# A nanobody at a helical face of a winged helix-turn-helix protein

A histidine projected from a helix of the target, a winged helix-turn-helix domain-containing protein from Phascolarctobacterium, into the space where the binding loops of a designed nanobody converged. All structures and outcomes here were computed, and none was measured at the bench.

Target: MSYVAPQKFHVKVRVYNEEIAFGKGIAQILALVQRRGSLAAAYKEMGMSSSKAWKILHRAEADLGYPLLKGVSGGAHGGGTVLTPEGEELLAKFTAFDHAVQSFAQATFQKVFGQGQEKQPKNPQ

Starting nanobody: QVQLVESGGGLAKPGGSLRLSCVATGTIGIINAMGWYRQAPGKDRELVAEIISGRIKFYADSVKGRFTISRDDAKNAVYLQMSDLKSEDTAVYYCNIDVLRNDGGYYYSEYYWGQGTRVTVSS

Residues are numbered sequentially along each chain. The histidine, target H99, lay against binder A33 and formed hydrogen bonds with binder E50 and D98. Around it, CDR2 covered the target helix from E88 onward, CDR1 reached target A31, L32 and R35, and CDR3 spread over target H10, K24, G25, Q28 and M46. This design was the first baseline, and every change was made in the binder.

## 1. I52P, S53T and D98Y

The binder with I52P, S53T and D98Y was predicted to roughly match the baseline. Its pose shifted: P52 kept only target T95, T53 moved to target Q28, A31 and L32, and Y98 exchanged a hydrogen bond with target H99 for one with Q106. CDR1 also rearranged, releasing target R35. Gains may have offset losses, and the baseline stood.

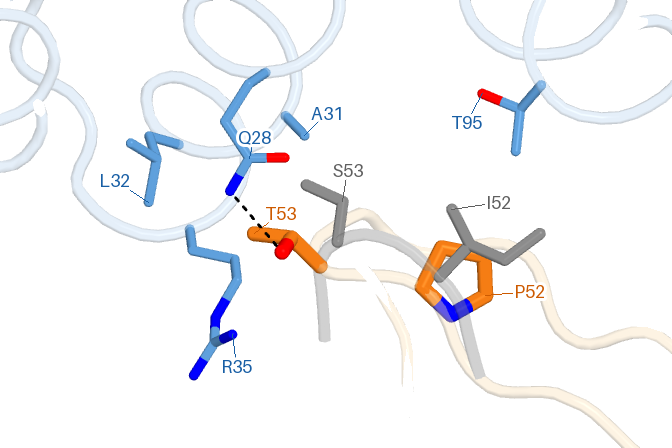
S53T and I52P near target Q28, A31, L32 and T95, with the old binder laid onto the new pose (old side chains gray, new ones orange, target residues blue). Only one of the repeated predictions is pictured each time, with dashes for its possible hydrogen bonds; the description keeps to bonds found in a majority of the models.

## 2. N102V

With N102V, predicted affinity fell sharply. In CDR3, N102 had formed a hydrogen bond with target Q28, which a valine side chain cannot do. That loss was a plausible cause, although the mutant had no reliable pose to inspect.

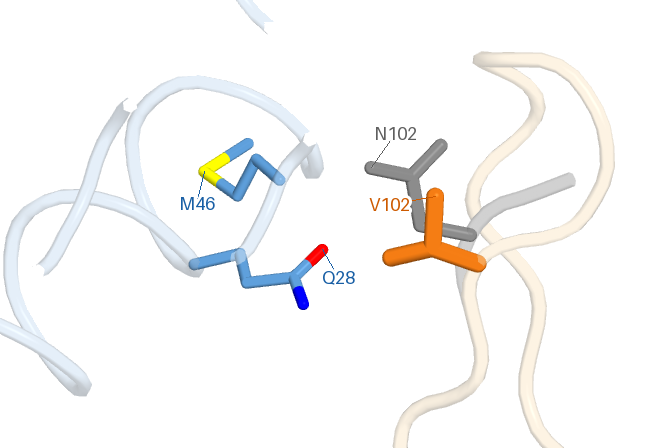
N102V beside target Q28 and M46.

## 3. I30V, Y107S and S109F

The mutant carrying I30V, Y107S and S109F registered a large drop in computed affinity and could not be placed with confidence. I30 had rested on target A31 and L32, Y107 had covered target K24, G25 and M46, and S109 had hydrogen-bonded to that lysine. Nonpolar surface and a polar link were removed together, so their effects could not be separated.

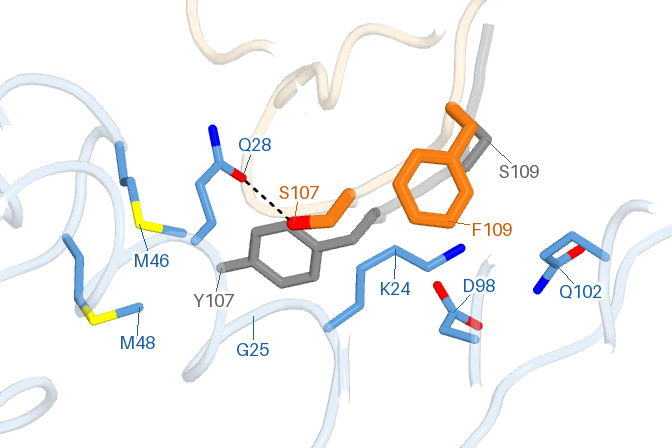
Y107S and S109F near target K24, G25 and M46.

## 4. E50Q, I52S and I56V

For the E50Q, I52S and I56V mutant, modelled affinity fell below the baseline. In a different pose, Q50 still hydrogen-bonded to target H99, but S52 lost the isoleucine's hold on target T95, A96 and H99, and V56 left target A92 to graze T95. Reduced nonpolar contact from CDR2 may have been responsible.

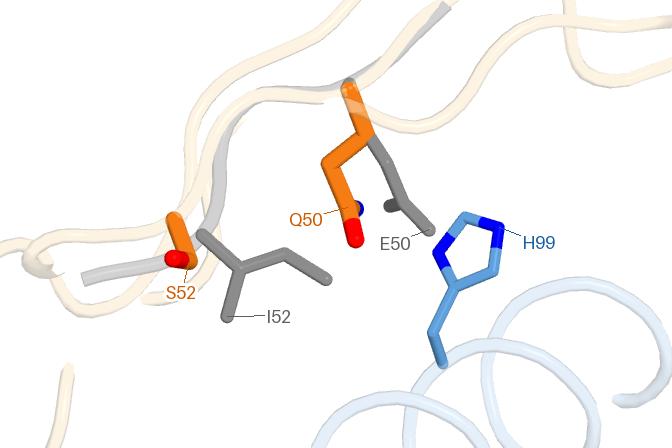
I52S and E50Q near target H99, with the old binder laid onto the new pose.

## 5. I56V

I56V alone was predicted to leave the binder far less able to bind. I56 had leaned on target A92, and the mutant yielded no dependable pose. Valine, one carbon shorter, may not reach so small a partner, though the contacts did not explain why it fared worse alone than in mutant 4.

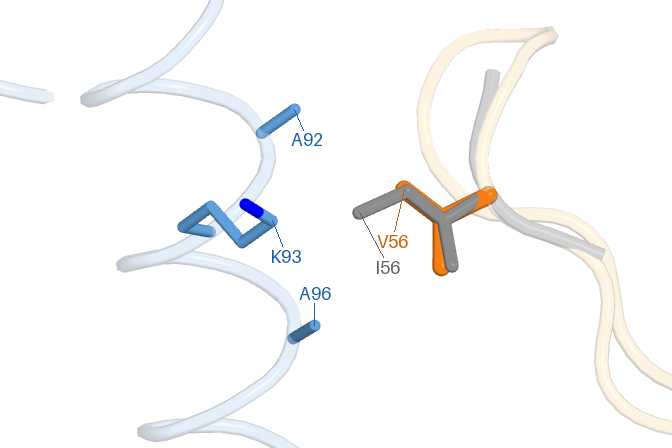
I56V near target A92, K93 and A96, with the mutant laid onto the earlier pose.

## 6. Y106F

The binder with Y106F was predicted to outbind the baseline. This CDR3 tyrosine had both lain against target H10 and hydrogen-bonded to it, while phenylalanine kept only the ring contact. The hydroxyl's bond perhaps did not repay the cost of shedding water. Y106F was carried forward in the new baseline.

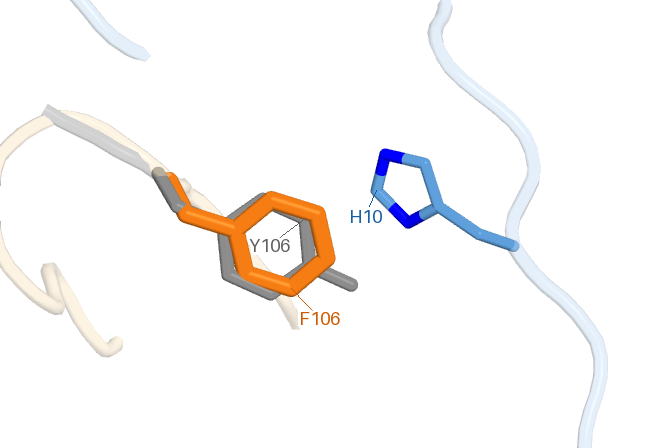
Y106F beside target H10.

## 7. S53A

With S53A, computed affinity stayed about where it was. Alanine sat against target A92 and T95 just as the CDR2 serine had, suggesting that the hydroxyl contributed little. The baseline kept its serine.

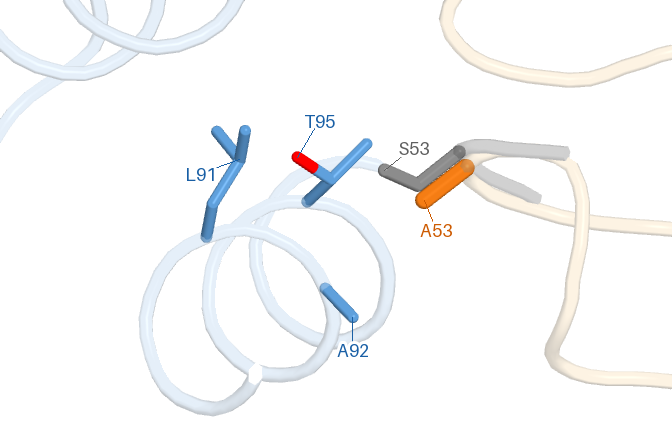
S53A near target L91, A92 and T95.

## 8. I52S, D98E and Y108Q

The combination of I52S, D98E and Y108Q showed a steep decline in predicted affinity, with no trustworthy pose. Binder I52 and D98 had both touched target H99, whereas Y108 had only brushed target K24. Disturbing the histidine's surroundings was a possible cause, but no single change could be blamed.

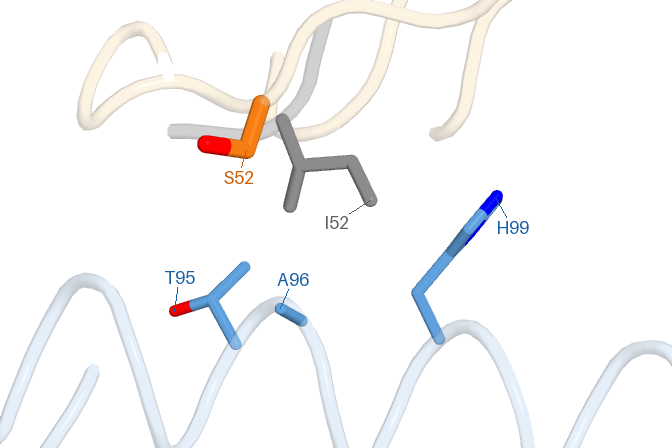
I52S near target T95, A96 and H99, with the mutant laid onto the earlier pose.

## 9. G29L, N102S and Y111R

For the G29L, N102S and Y111R mutant, expected affinity fell far below the baseline, and its placement was uncertain. The G29 backbone had bonded to target R35, N102 had bonded to target Q28, and Y111 had skimmed target H99, Q102 and S103. Losing the asparagine echoed mutant 2, though either other change could have contributed.

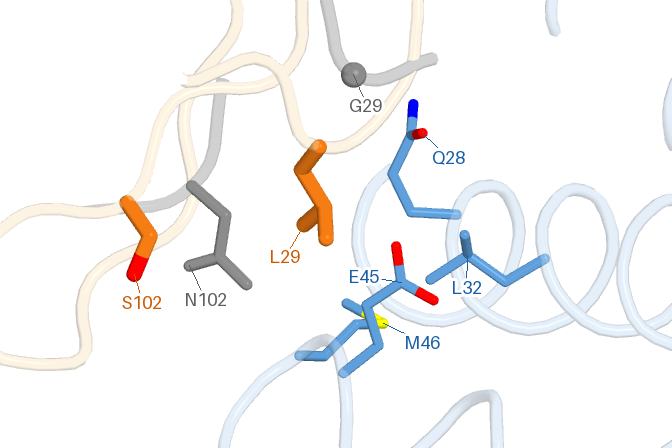
G29L and N102S near target Q28, L32, E45 and M46.

## 10. G29E

G29E was predicted to leave the binder less able to bind. The backbone hydrogen bond from CDR1 to target R35 survived, but the new carboxylate lay close to target E45. Repulsion between the acids probably accounted for the loss.

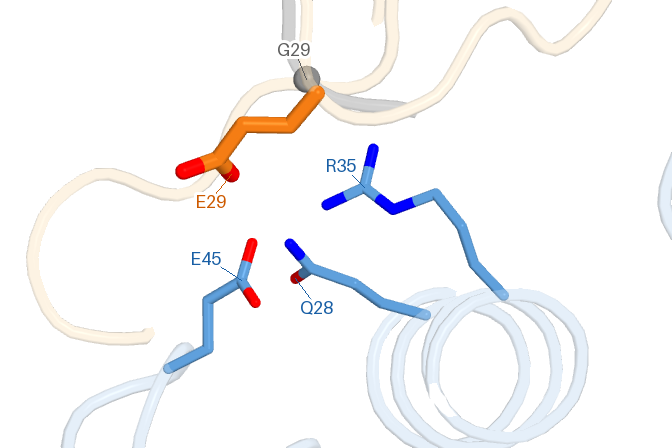
G29E near target Q28, R35 and E45.

## 11. I30N, S53G and R55V

The binder with I30N, S53G and R55V was predicted to underperform the baseline by a wide margin. No convincing pose emerged. The changes put a polar group where I30 had met target A31 and L32, removed the side chain facing target A92 and T95, and eliminated the salt bridge from R55 to target E89. Any of these could have mattered.

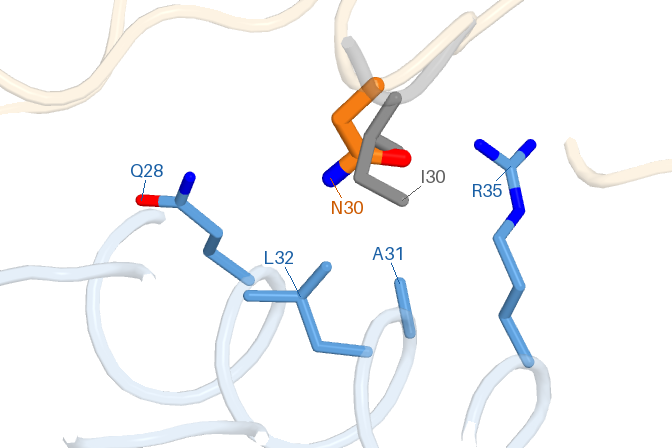
I30N near target Q28, A31, L32 and R35, with the mutant laid onto the earlier pose.

## 12. N32R

With N32R, modelled affinity fell steeply. The CDR1 arginine kept the asparagine's contact with target T95 and gained a salt bridge to target D98, but it also approached the positive target K24. The pose shifted, and binder N102 lost its bond to target Q28. Together these costs apparently outweighed the new ion pair.

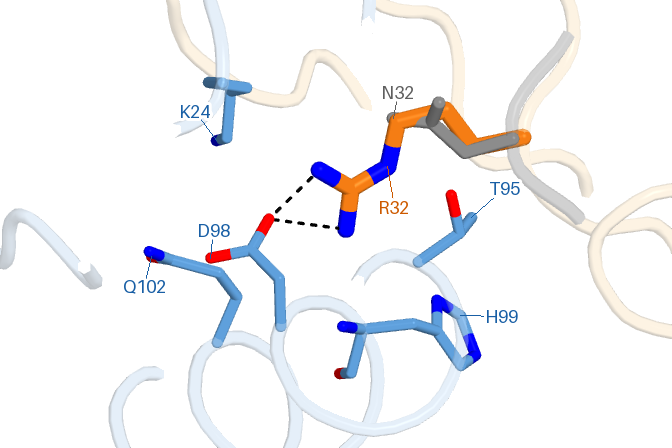
N32R near target K24, T95 and D98.

## 13. I30L

The I30L mutant registered a drop in computed affinity. Leucine retained the contacts with target A31 and L32 and added Q28 and R35, so the contacts alone did not explain the result. Isoleucine's branching may simply have fitted better.

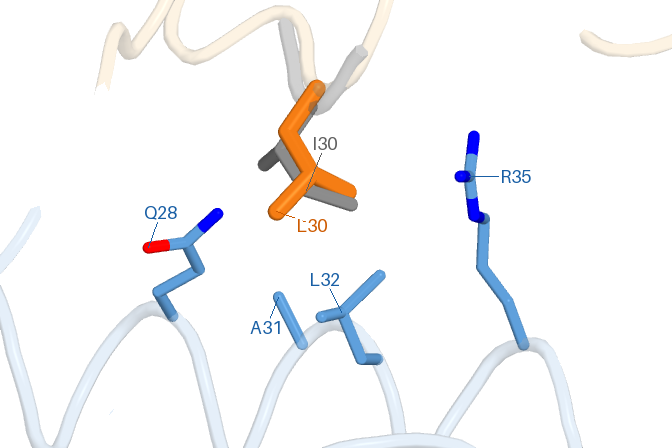
I30L among target Q28, A31, L32 and R35.

## 14. Y107I

For the Y107I mutant, predicted affinity fell far below the baseline. Isoleucine still touched target K24 and G25 but no longer reached M46. The long, flat ring seemed necessary for CDR3 to span this patch.

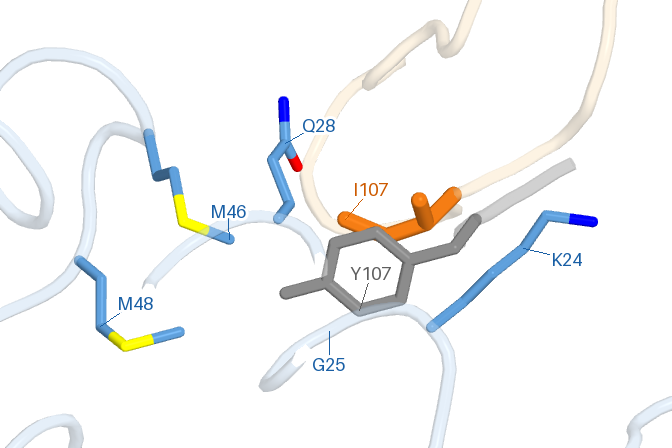
Y107I near target K24, G25 and M46.

## 15. N102K

N102K was expected to leave the binder much less able to bind, and it gave no reliable pose. Lysine can donate hydrogen bonds, but it was probably a poor substitute for the compact, neutral amide that had paired with target Q28.

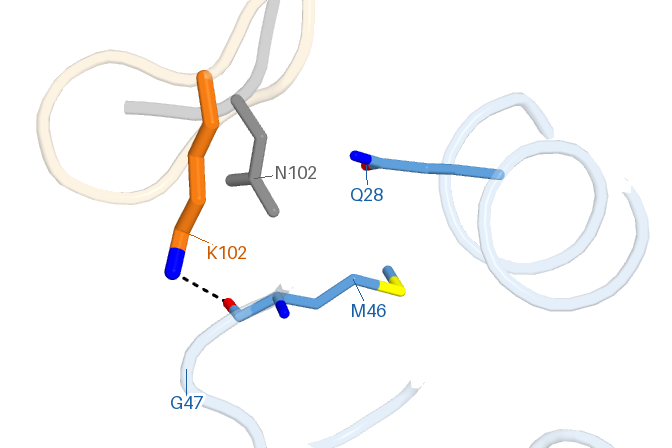
N102K near target Q28, M46 and G47.

## 16. I52V, S53A and Y111F

The binder with I52V, S53A and Y111F was predicted to outbind the baseline. V52 preserved the contacts with target T95, A96 and H99, and A53 those with target A92 and T95. Where Y111 had only skimmed the helix, F111 settled against target Q102, which binder S109 now touched too. Binder R55 lost its hydrogen bond to the backbone of target E88. S53A had been neutral alone, but the gain could not be assigned to one change, and all three were carried forward.

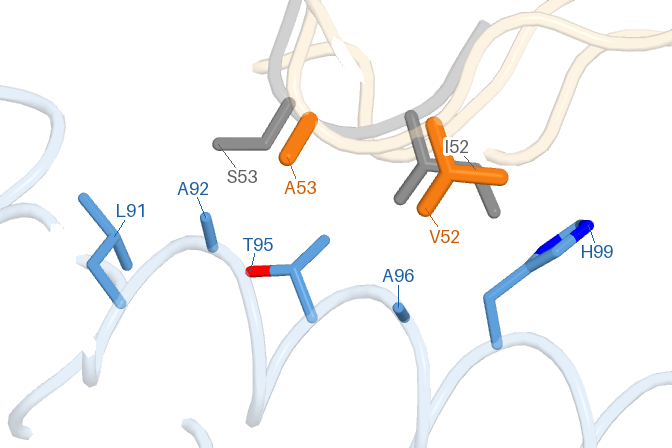
I52V and S53A near target A92, T95, A96 and H99.

## What the target asked of a binder

Mutant 16 was the best design. It carried I52V, S53A, Y106F and Y111F, and was predicted to bind far better than the starting nanobody, through a confidently modelled interface.

Final nanobody: QVQLVESGGGLAKPGGSLRLSCVATGTIGIINAMGWYRQAPGKDRELVAEIVAGRIKFYADSVKGRFTISRDDAKNAVYLQMSDLKSEDTAVYYCNIDVLRNDGGFYYSEFYWGQGTRVTVSS

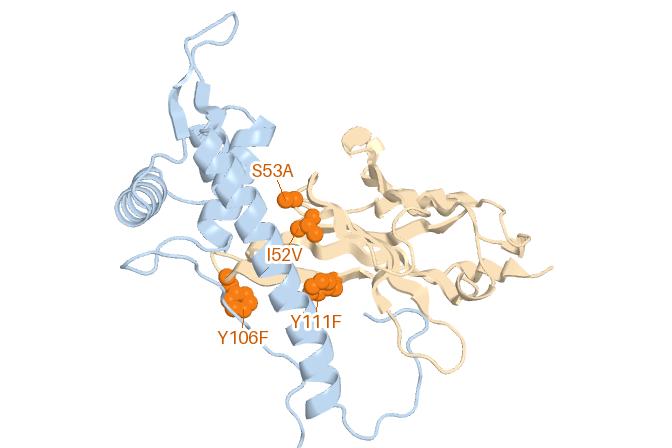
The final complex, with the target pale blue, the binder pale orange and the side chains that differ from the start as orange spheres.

The predictions favored a binder that kept its polar anchors: E50 and D98 at target H99, R55 at target E89, S109 at target K24, and N102 at target Q28. The evidence was strongest for N102, since the others were changed only in combination.

Around these anchors, they favored closely fitted nonpolar side chains: isoleucine at binder positions 30 and 56, valine or isoleucine at 52, and a small residue at 53. In CDR3 they favored aromatic rings, with tyrosine at 107 reaching target M46, phenylalanine at 106 against target H10 and, less certainly, phenylalanine at 111 against target Q102.

They disfavored an acid near target E45, a base near target K24, and shorter side chains at binder positions 56 and 107. The predicted gains came from conservative changes that preserved the pose, while added contacts alone were no assurance of improvement.